Biochemist: The target is a DsbA oxidoreductase from Halococcus, possibly a single domain of it: MSERENTLVEYADYSCPFCYLAHRSLEQYRRTRDDALTVDWRPFDLRNEKRGPDGEIDDEADKGYPTEVEQRIGQLRTKFDADEMLSLDEVPKVDSLNAQVVSAYIRNEYPDQWAEVNAAIFDTLWEDGRDISDGGVLAEIAADAGVDRDETYDAIADDERRSQLFERFERARRDGVSDVPTFVVDGRTTTGVLSPEEIERFVSDP

The starting design is an 80-residue minibinder: MSSFLDFMRELIDELDLSEEELDEAENFYFSVLNIYVENGPSPEETFALARAQIERMSDPSIKEILTDLLDEAEEFERSQ

Backbone model:
């Protein structure tokens, strides 16, 4: 007999506006559950194809989004009552690598604080328009959750942690993930922003 | 925008899809757009990645609809 799943795999990148909206939808869904839902967060590098051999993203002249993406984000902002979300032209298009490193560090070393930090990273970029590639910004986020600032700076500076993160990005591609957000439950996969009702159906379908 | 993306958009608008089917087609359309525009692969690489995405889905009727949609977009691209 199939049961509703208590663990959801999520491939995501903080730099993706659809991932921010999926995060909002998932928070709404959690409020409807009578049991806990654990998110197995899997980092994904949305801008992988824009990285040079040194791992740095080339500075691009075009910092904008296609008009169709702006229109779809606007529709989803209305659908999810996400008035806090800035317009795409108000948010810097920055490398999320440092944010992903800090997120992974906190998930491993401070798992009880991870959900708070994860939400704060999304909100800092998409609601406040602040640069989440900045170590000082990330240290502030972590400090608000009780993690010493020096631990955050040390994590960002650690080349081994950066290498481990790139290995996880490679693993996501080997798992067949080509876009985010991507959700996996019991081997079943779906990509795109889901409503709370759609999330319920996804986690409940045996 | 790429002409195969415009073609996909038009097909979705013309199909008589249920509410659930339309939601799935919309998500898929924006996934293909995001793969092609943000990740920067060729059209050929985009189609291959999108097919892999369909293969991992569980609903056979949705997989059939999205496969047909992608086949038409790929044929349109080759005809250009």
């Amino acid at each position: 007999m199939s049961e509703r799943e208590n663990t959801l795999v999520e491939y995501a990148d903080y730099s993706c506006p659809f991932c921010y909206l999926a995060h909002r939808s998932l928070e709404q869904y959690r409020r409807t559950r009578d049991d806990a839902l654990t998110v197995d967060w899997r980092p994904f590098d949305l801008r992988n194809e824009k990285r040079g051999p040194d791992g740095e993203i080339d500075d691009e002249a075009d910092k904008g989004y296609p008009t169709e993406v702006e229109q779809r984000i606007g529709q989803l902002r209305t659908k999810f009552d996400a008035d806090e979300m800035l317009s795409l032209d108000e948010v810097p298009k920055v490398d999320s690598l440092n944010a992903q490193v800090v997120s992974a560090y906190i998930r491993n070393e401070y798992p009880d604080q991870w959900a708070e930090v994860n939400a704060a990273i999304f909100d800092t970029l998409w609601e406040d328009g602040r640069d989440i590639s900045d170590g000082g910004v990330l240290a502030e986020i972590a400090a608000d959750a009780g993690v010493d600032r020096d631990e955050t700076y040390d994590a960002i500076a650690d080349d081994e942690r950066r290498s481990q993160l790139f290995e996880r990005f490679e693993r996501a591609r080997r798992d067949g993930v080509s876009d985010v957000p991507t959700f996996v439950v019991d081997g079943r996969t779906t990509t795109g922003v889901l409503s709370p009702e759609e999330i319920e159906r996804f986690v409940s379908d045996p | 925008m790429s002409s195969f993306l415009d073609f996909m958009r038009e097909l979705i608008d013309e199909l008589d899809l249920s509410e659930e089917e339309l939601d799935e087609a919309e998500n898929f359309y924006f996934s293909v757009l995001n793969i092609y525009v943000e990740n920067g692969p060729s059209p050929e690489e985009t189609f291959a990645l999108a097919r892999a995405q369909i293969e991992r889905m569980s609903d056979p009727s949705i997989k059939e609809i999205l496969t047909d949609l992608l086949d038409e977009a790929e044929e349109f691209e080759r005809s250009q």

How does it sit?

Structural biologist: The structures and binding effects are all computed, so they may be mistaken. The binder's second helix makes most of the contacts. Its F30 rests against target E68 and R72, N27 hydrogen-bonds to the backbone of target V193, and S31 and N34 hydrogen-bond to target D179. Further along, binder E38 forms salt bridges with target K50 and K93. The third helix adds contacts around target S178 and T189.

Biochemist: What happens with E26L and L33K?

Structural biologist: Predicted binding is greatly reduced. Both sit in the second helix, where E26 grazes target R72 and L33 grazes target P66, E68 and V69. The variant has no reliable placement, so its contacts are unknown. A charge beside proline and valine may be costly, but the substitutions aren't separated here.

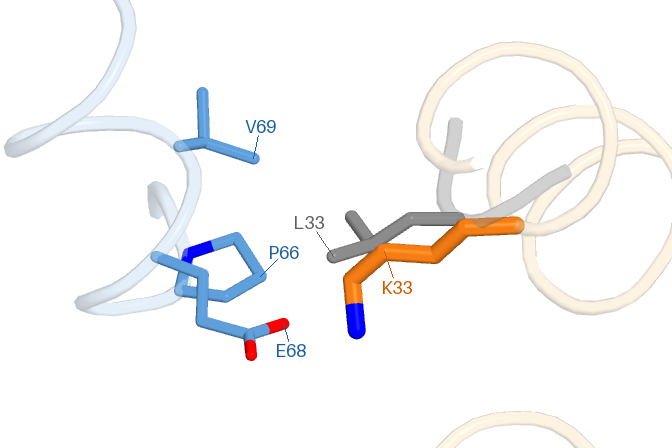
L33K near target P66, E68 and V69, with the old side chain gray, the new one orange and target residues blue. In every panel, a dashed line is a polar contact in that particular model; some don't hold up in repeat predictions, and the text doesn't count them.

Biochemist: And D23L with L49F?

Structural biologist: The predicted effect is negative. In the second helix, leucine replaces an acid uncomfortably close to target E198 and packs against that residue. In the third, phenylalanine touches target S178 as leucine did. However, binder N34 and Q53 lose packing on target D179 and T191, which may outweigh the relief of charge repulsion.

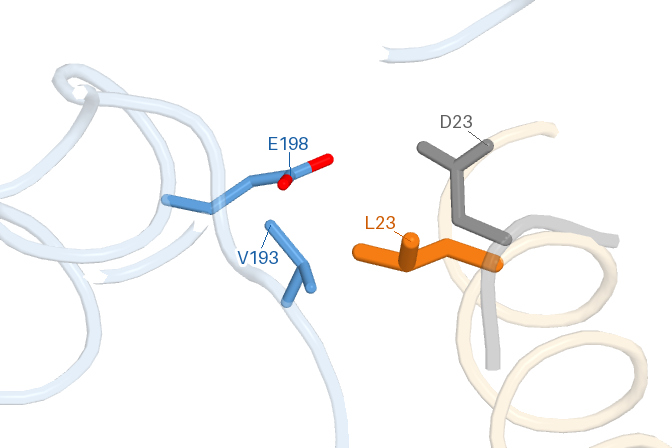
D23L with target V193 and E198.

Biochemist: What about R56Q, in the third helix?

Structural biologist: It is predicted to destabilize the complex. Glutamine lies against target G176 and T189 just as arginine did, and binder E38 and L49 even gain polar contacts. The contacts don't explain the loss, though arginine's charge may suit this acidic target.

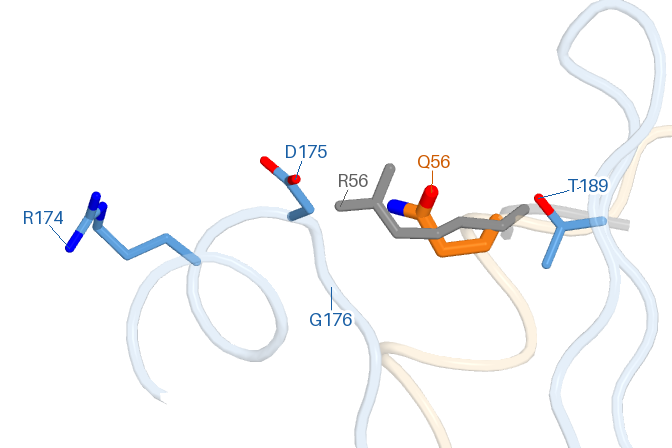
R56Q with target R174, D175, G176 and T189.

Biochemist: How does Y29R fare?

Structural biologist: It is predicted to be very damaging. This second-helix tyrosine only brushes target E68. Arginine looks like a natural partner for that acid, yet no dependable pose emerges. Perhaps the ring matters more than its light contact suggests.

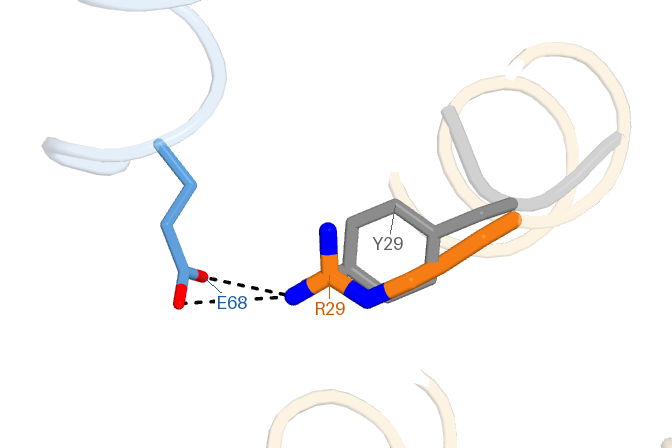
Y29R beside target E68.

Biochemist: What does E26L do together with N34S?

Structural biologist: Predicted binding is improved, making this the running best. Leucine packs against target R72, whose long aliphatic stem can suit a nonpolar neighbor. The smaller serine keeps the hydrogen bond to target D179 but gives up packing there. Binder Y29 now hydrogen-bonds to target E68 and F30 reaches target V69, while V37 leaves target P66. Neither substitution can claim the gain alone, but E26L's presence here casts suspicion on L33K in the earlier pair.

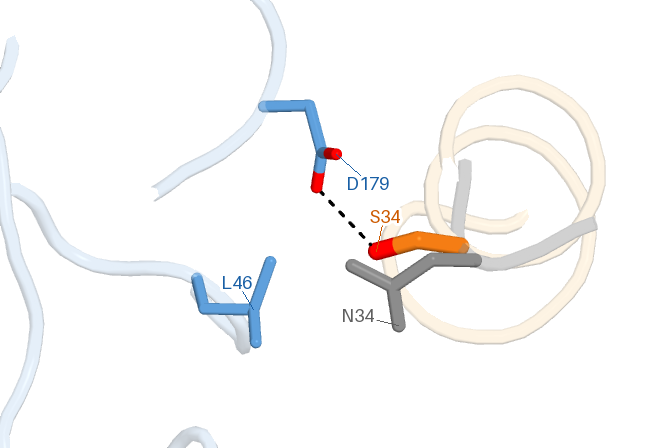
N34S with target L46 and D179.

Biochemist: With those carried forward, what about D23E and L33F?

Structural biologist: The predicted effect is strongly negative, and the binder's position becomes uncertain. Glutamate retains the negative charge that lay near target E198. Phenylalanine may be too bulky where L33 now packs on target V69. Either could be responsible.

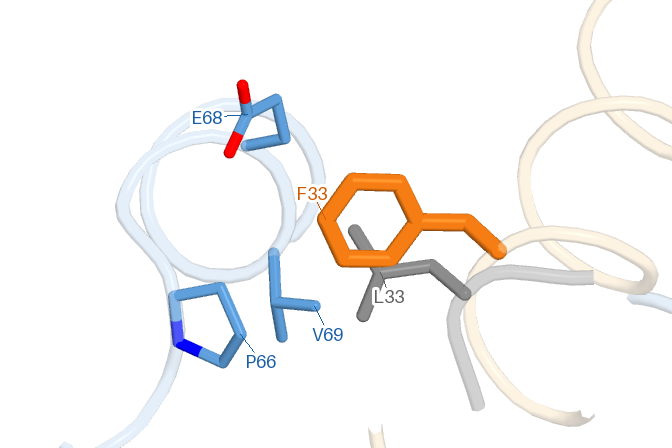
L33F with target P66, E68 and V69.

Biochemist: And S31Q with E38T?

Structural biologist: They are predicted to destabilize the complex severely, leaving no trustworthy pose. Glutamine may be too long for serine's hydrogen bond to target D179. Threonine cannot make E38's salt bridges to target K50 and K93, and its branched side chain is less suited to a helix.

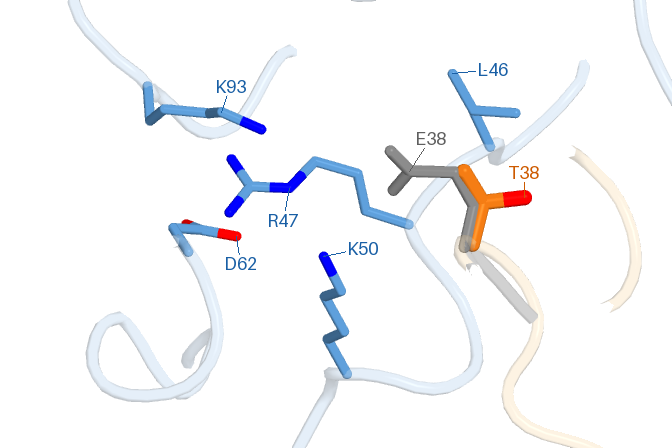
E38T with target L46, R47, K50, D62 and K93.

Biochemist: Suppose the binder has Y29L and F30L.

Structural biologist: Predicted binding falls sharply. In the running best, Y29 hydrogen-bonds to target E68, and F30 nestles among target F18, E68, V69 and R72. Leucines offer neither the hydroxyl nor the broad rings, which may be why the variant finds no convincing placement.

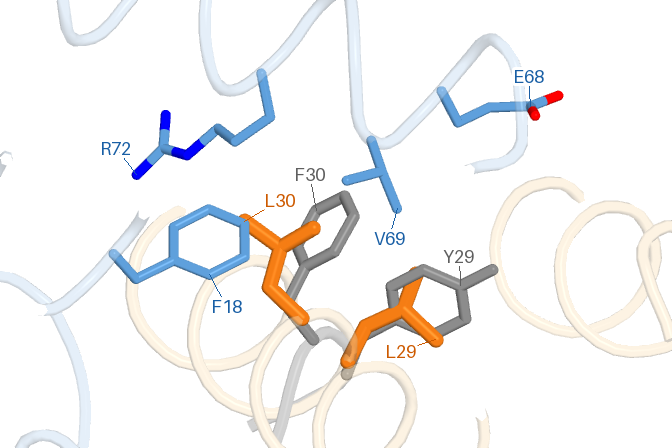
F30L and Y29L with target F18, E68, V69 and R72.

Biochemist: What comes of L33N and L49Y?

Structural biologist: The pair is predicted to be highly damaging, with the docking unresolved. Asparagine puts a polar amide where leucine met target V69, and tyrosine adds bulk where leucine met target S178. Both changes could plausibly spoil the fit.

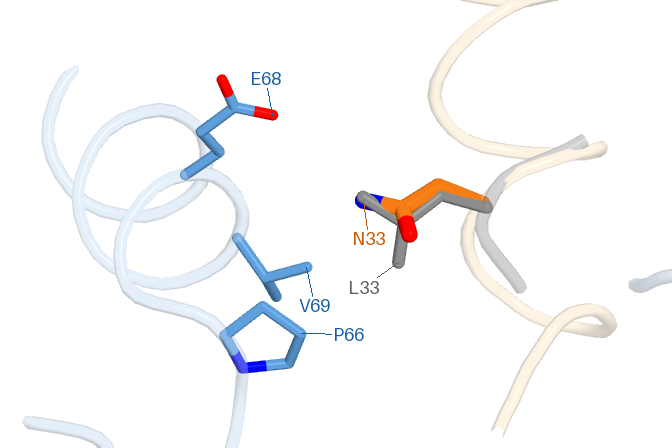
L33N with target P66, E68 and V69, the variant overlaid on the earlier design's pose.

Biochemist: How about M1G with E38F?

Structural biologist: The predicted effect is large and negative. Neither residue at the binder's N-terminus makes steady target contact. Phenylalanine 38 keeps the packing on target L46 and adds Y65, but forfeits the salt bridges to K50 and K93. Binder N27 also slips off target G192. Those losses may contribute, although M1G can't be excluded.

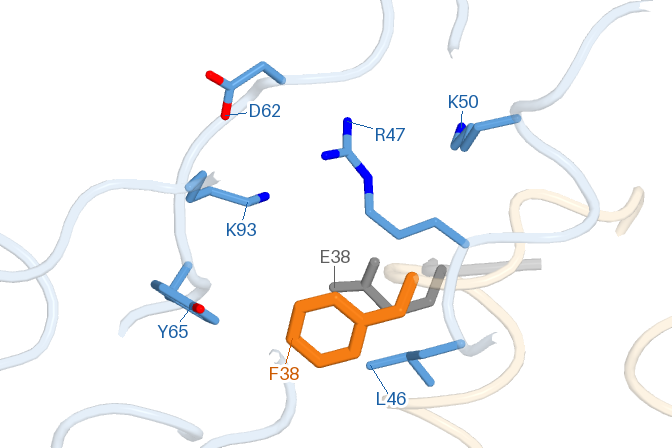
E38F with target L46, R47, K50, D62, Y65 and K93.

Biochemist: What about N27F and Y29K?

Structural biologist: Predicted binding is much reduced, and no pose can be relied on. Binder N27 lies against target G192 and hydrogen-bonds to the V193 backbone. Phenylalanine cannot make that bond and may crowd the loop, while lysine removes the tyrosine that bonded to target E68.

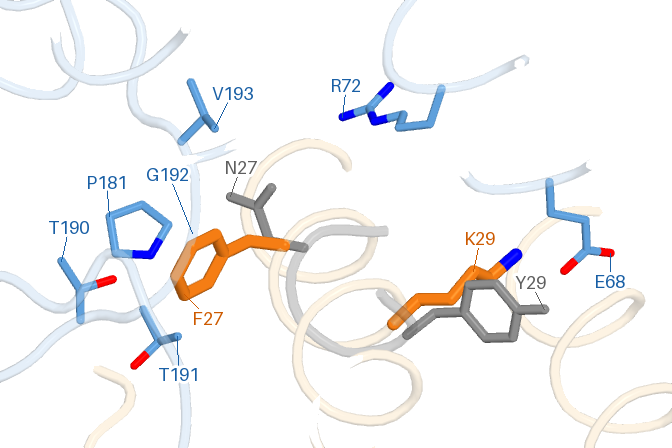
N27F and Y29K with target E68, R72, P181 and T190 to V193, superimposed on the earlier design's pose.

Biochemist: And N39D with M57Q?

Structural biologist: They are predicted to destabilize the complex greatly. N39, in the second helix, hydrogen-bonds to target R173 and the S178 backbone. Aspartate might suit the arginine, but it cannot donate to a backbone carbonyl. Loop residue M57 only skims target T189. With the variant's placement unclear, the cause stays open.

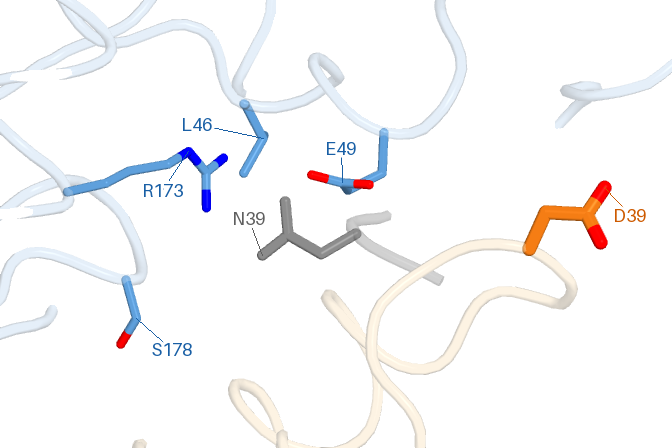
N39D with target L46, E49, R173 and S178, laid over the earlier design's pose.

Biochemist: What do M1R and F30W do?

Structural biologist: The predicted effect is again heavily negative, without a credible pose. Binder M1 has no lasting target contact, so I suspect the tryptophan more. It may not fit the space phenylalanine occupies among target F18, E68, V69 and R72.

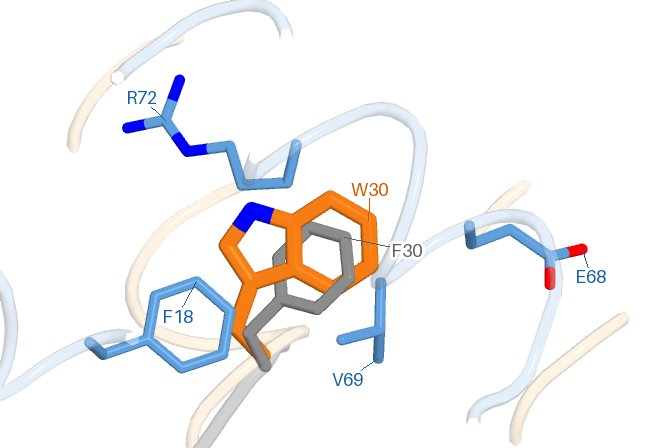
F30W with target F18, E68, V69 and R72.

Biochemist: What about E24M?

Structural biologist: It is predicted to be advantageous and becomes the running best. This second-helix glutamate had no steady partner, whereas methionine lightly touches target T190, L194 and E198. Trading an acid for a flexible nonpolar chain plausibly suits a spot beside leucine and glutamate. Binder D23 and S58 gain packing on target E198 and R188, although the L33 contact with target V69 and the E38 bridge to target K50 are lost.

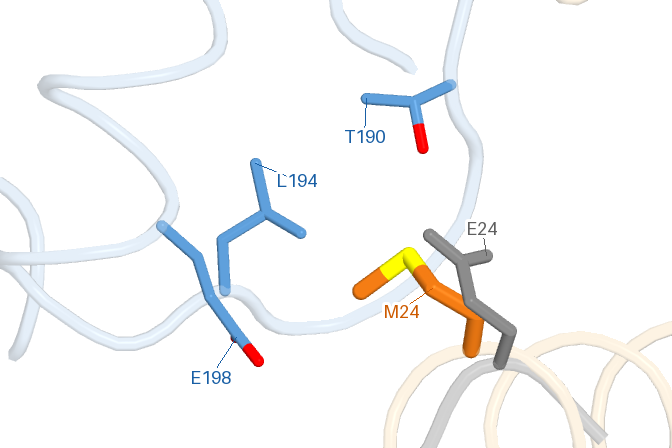
E24M with target T190, L194 and E198.

Biochemist: On that background, what does Y29K do alone?

Structural biologist: Predicted binding is reduced. Lysine forms a salt bridge with target E68, and the L33 and E38 contacts just lost come back. But tyrosine both hydrogen-bonded to E68 and packed against it. Together with Y29R, this suggests that a complementary charge doesn't make up for the ring.

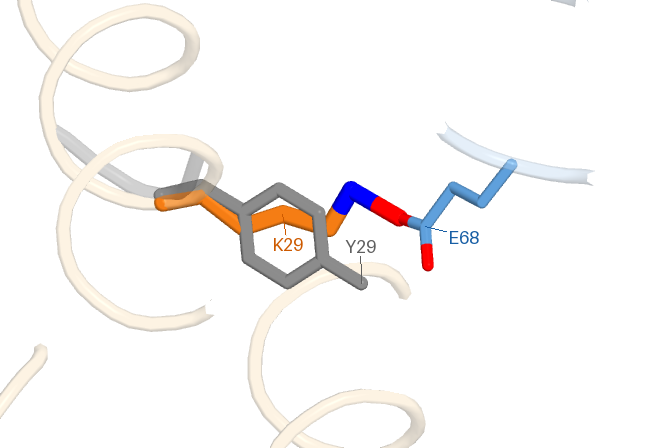
Y29K beside target E68.

Biochemist: And E20F with N39Q?

Structural biologist: They are predicted to stabilize the complex, and both join the running best. In the second helix, phenylalanine 20 trades a salt bridge with target R201 for packing on E198 and R201, and binder D59 now pairs with that arginine. By this stage N39 merely packed on target E49. The longer glutamine touches target L46 and restores hydrogen bonds to R173 and the S178 backbone. Binder Q53 also bonds to S178. Either substitution, or both, could explain the gain.

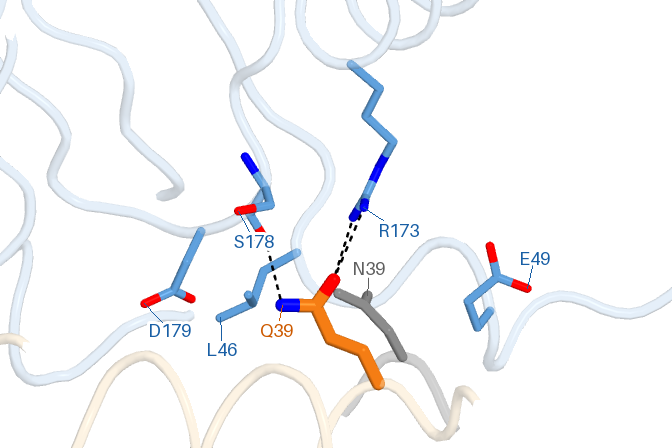
N39Q with target L46, E49, R173, S178 and D179.

Biochemist: What about E38F with P41F?

Structural biologist: The pair is predicted to be tolerated, with binding about unchanged, so the running best stands. Phenylalanine 38 loses the bridge to target K93 and the repulsion from D62, keeps the backbone hydrogen bond to K50, and packs on L46, R47, K50 and Y65. Phenylalanine 41, in a loop, just reaches target R173, where proline had no steady contact. E38F fared far worse in the predictions alongside M1G, so its effect may depend on the background or the accompanying substitution.

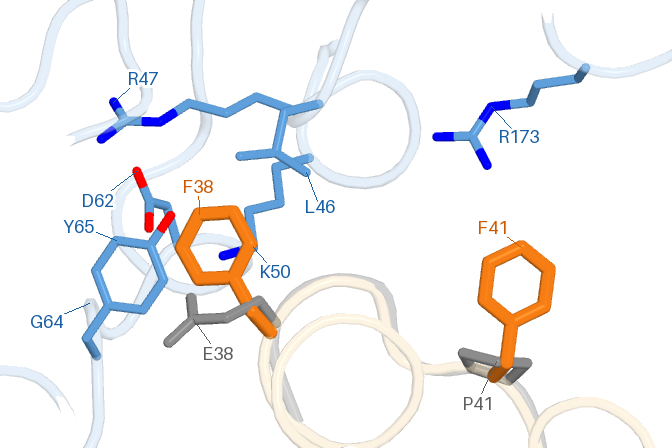
E38F and P41F with target L46, R47, K50, D62, G64, Y65 and R173.

Biochemist: Which design is best overall?

Structural biologist: The one carrying E20F, E24M, E26L, N34S and N39Q. Its predicted binding is far better than the start's, and its interface is modelled with confidence: MSSFLDFMRELIDELDLSEFELDMALNFYFSVLSIYVEQGPSPEETFALARAQIERMSDPSIKEILTDLLDEAEEFERSQ

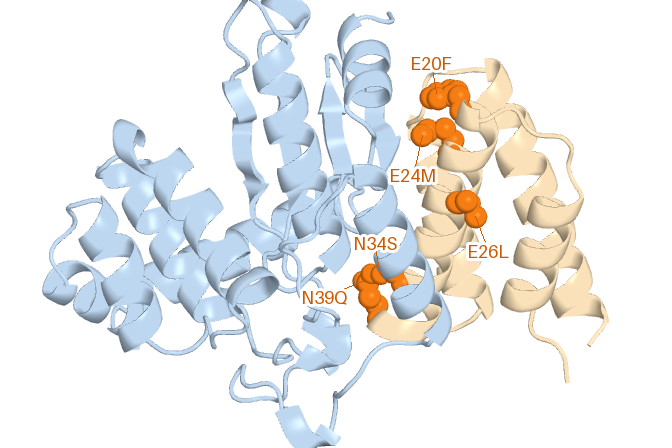
The whole final complex, with the target pale blue, the binder pale orange and side chains differing from the start as orange spheres.

Biochemist: So what does this target want from a binder?

Structural biologist: The predictions favor a helix with tyrosine at 29 against target E68, and phenylalanine at 30 among target F18, V69 and R72. They favor nonpolar side chains at binder 20, 24 and 26, lying on target R201, L194 and R72, though only 24 is tested alone. The favored polar anchors are N27 for the target's V193 backbone, serines at 31 and 34 for target D179, and Q39 for target R173 and S178. Arginine is preferred to glutamine at 56, beside target T189, while 38 can take glutamate or, in one setting, phenylalanine.

Avoid arginine or lysine at 29, however inviting target E68 looks. Resizing F30, replacing L33 or L49, enlarging N27 or S31, and putting an acid at 39 also look unfavorable, although those warnings all rest on paired substitutions.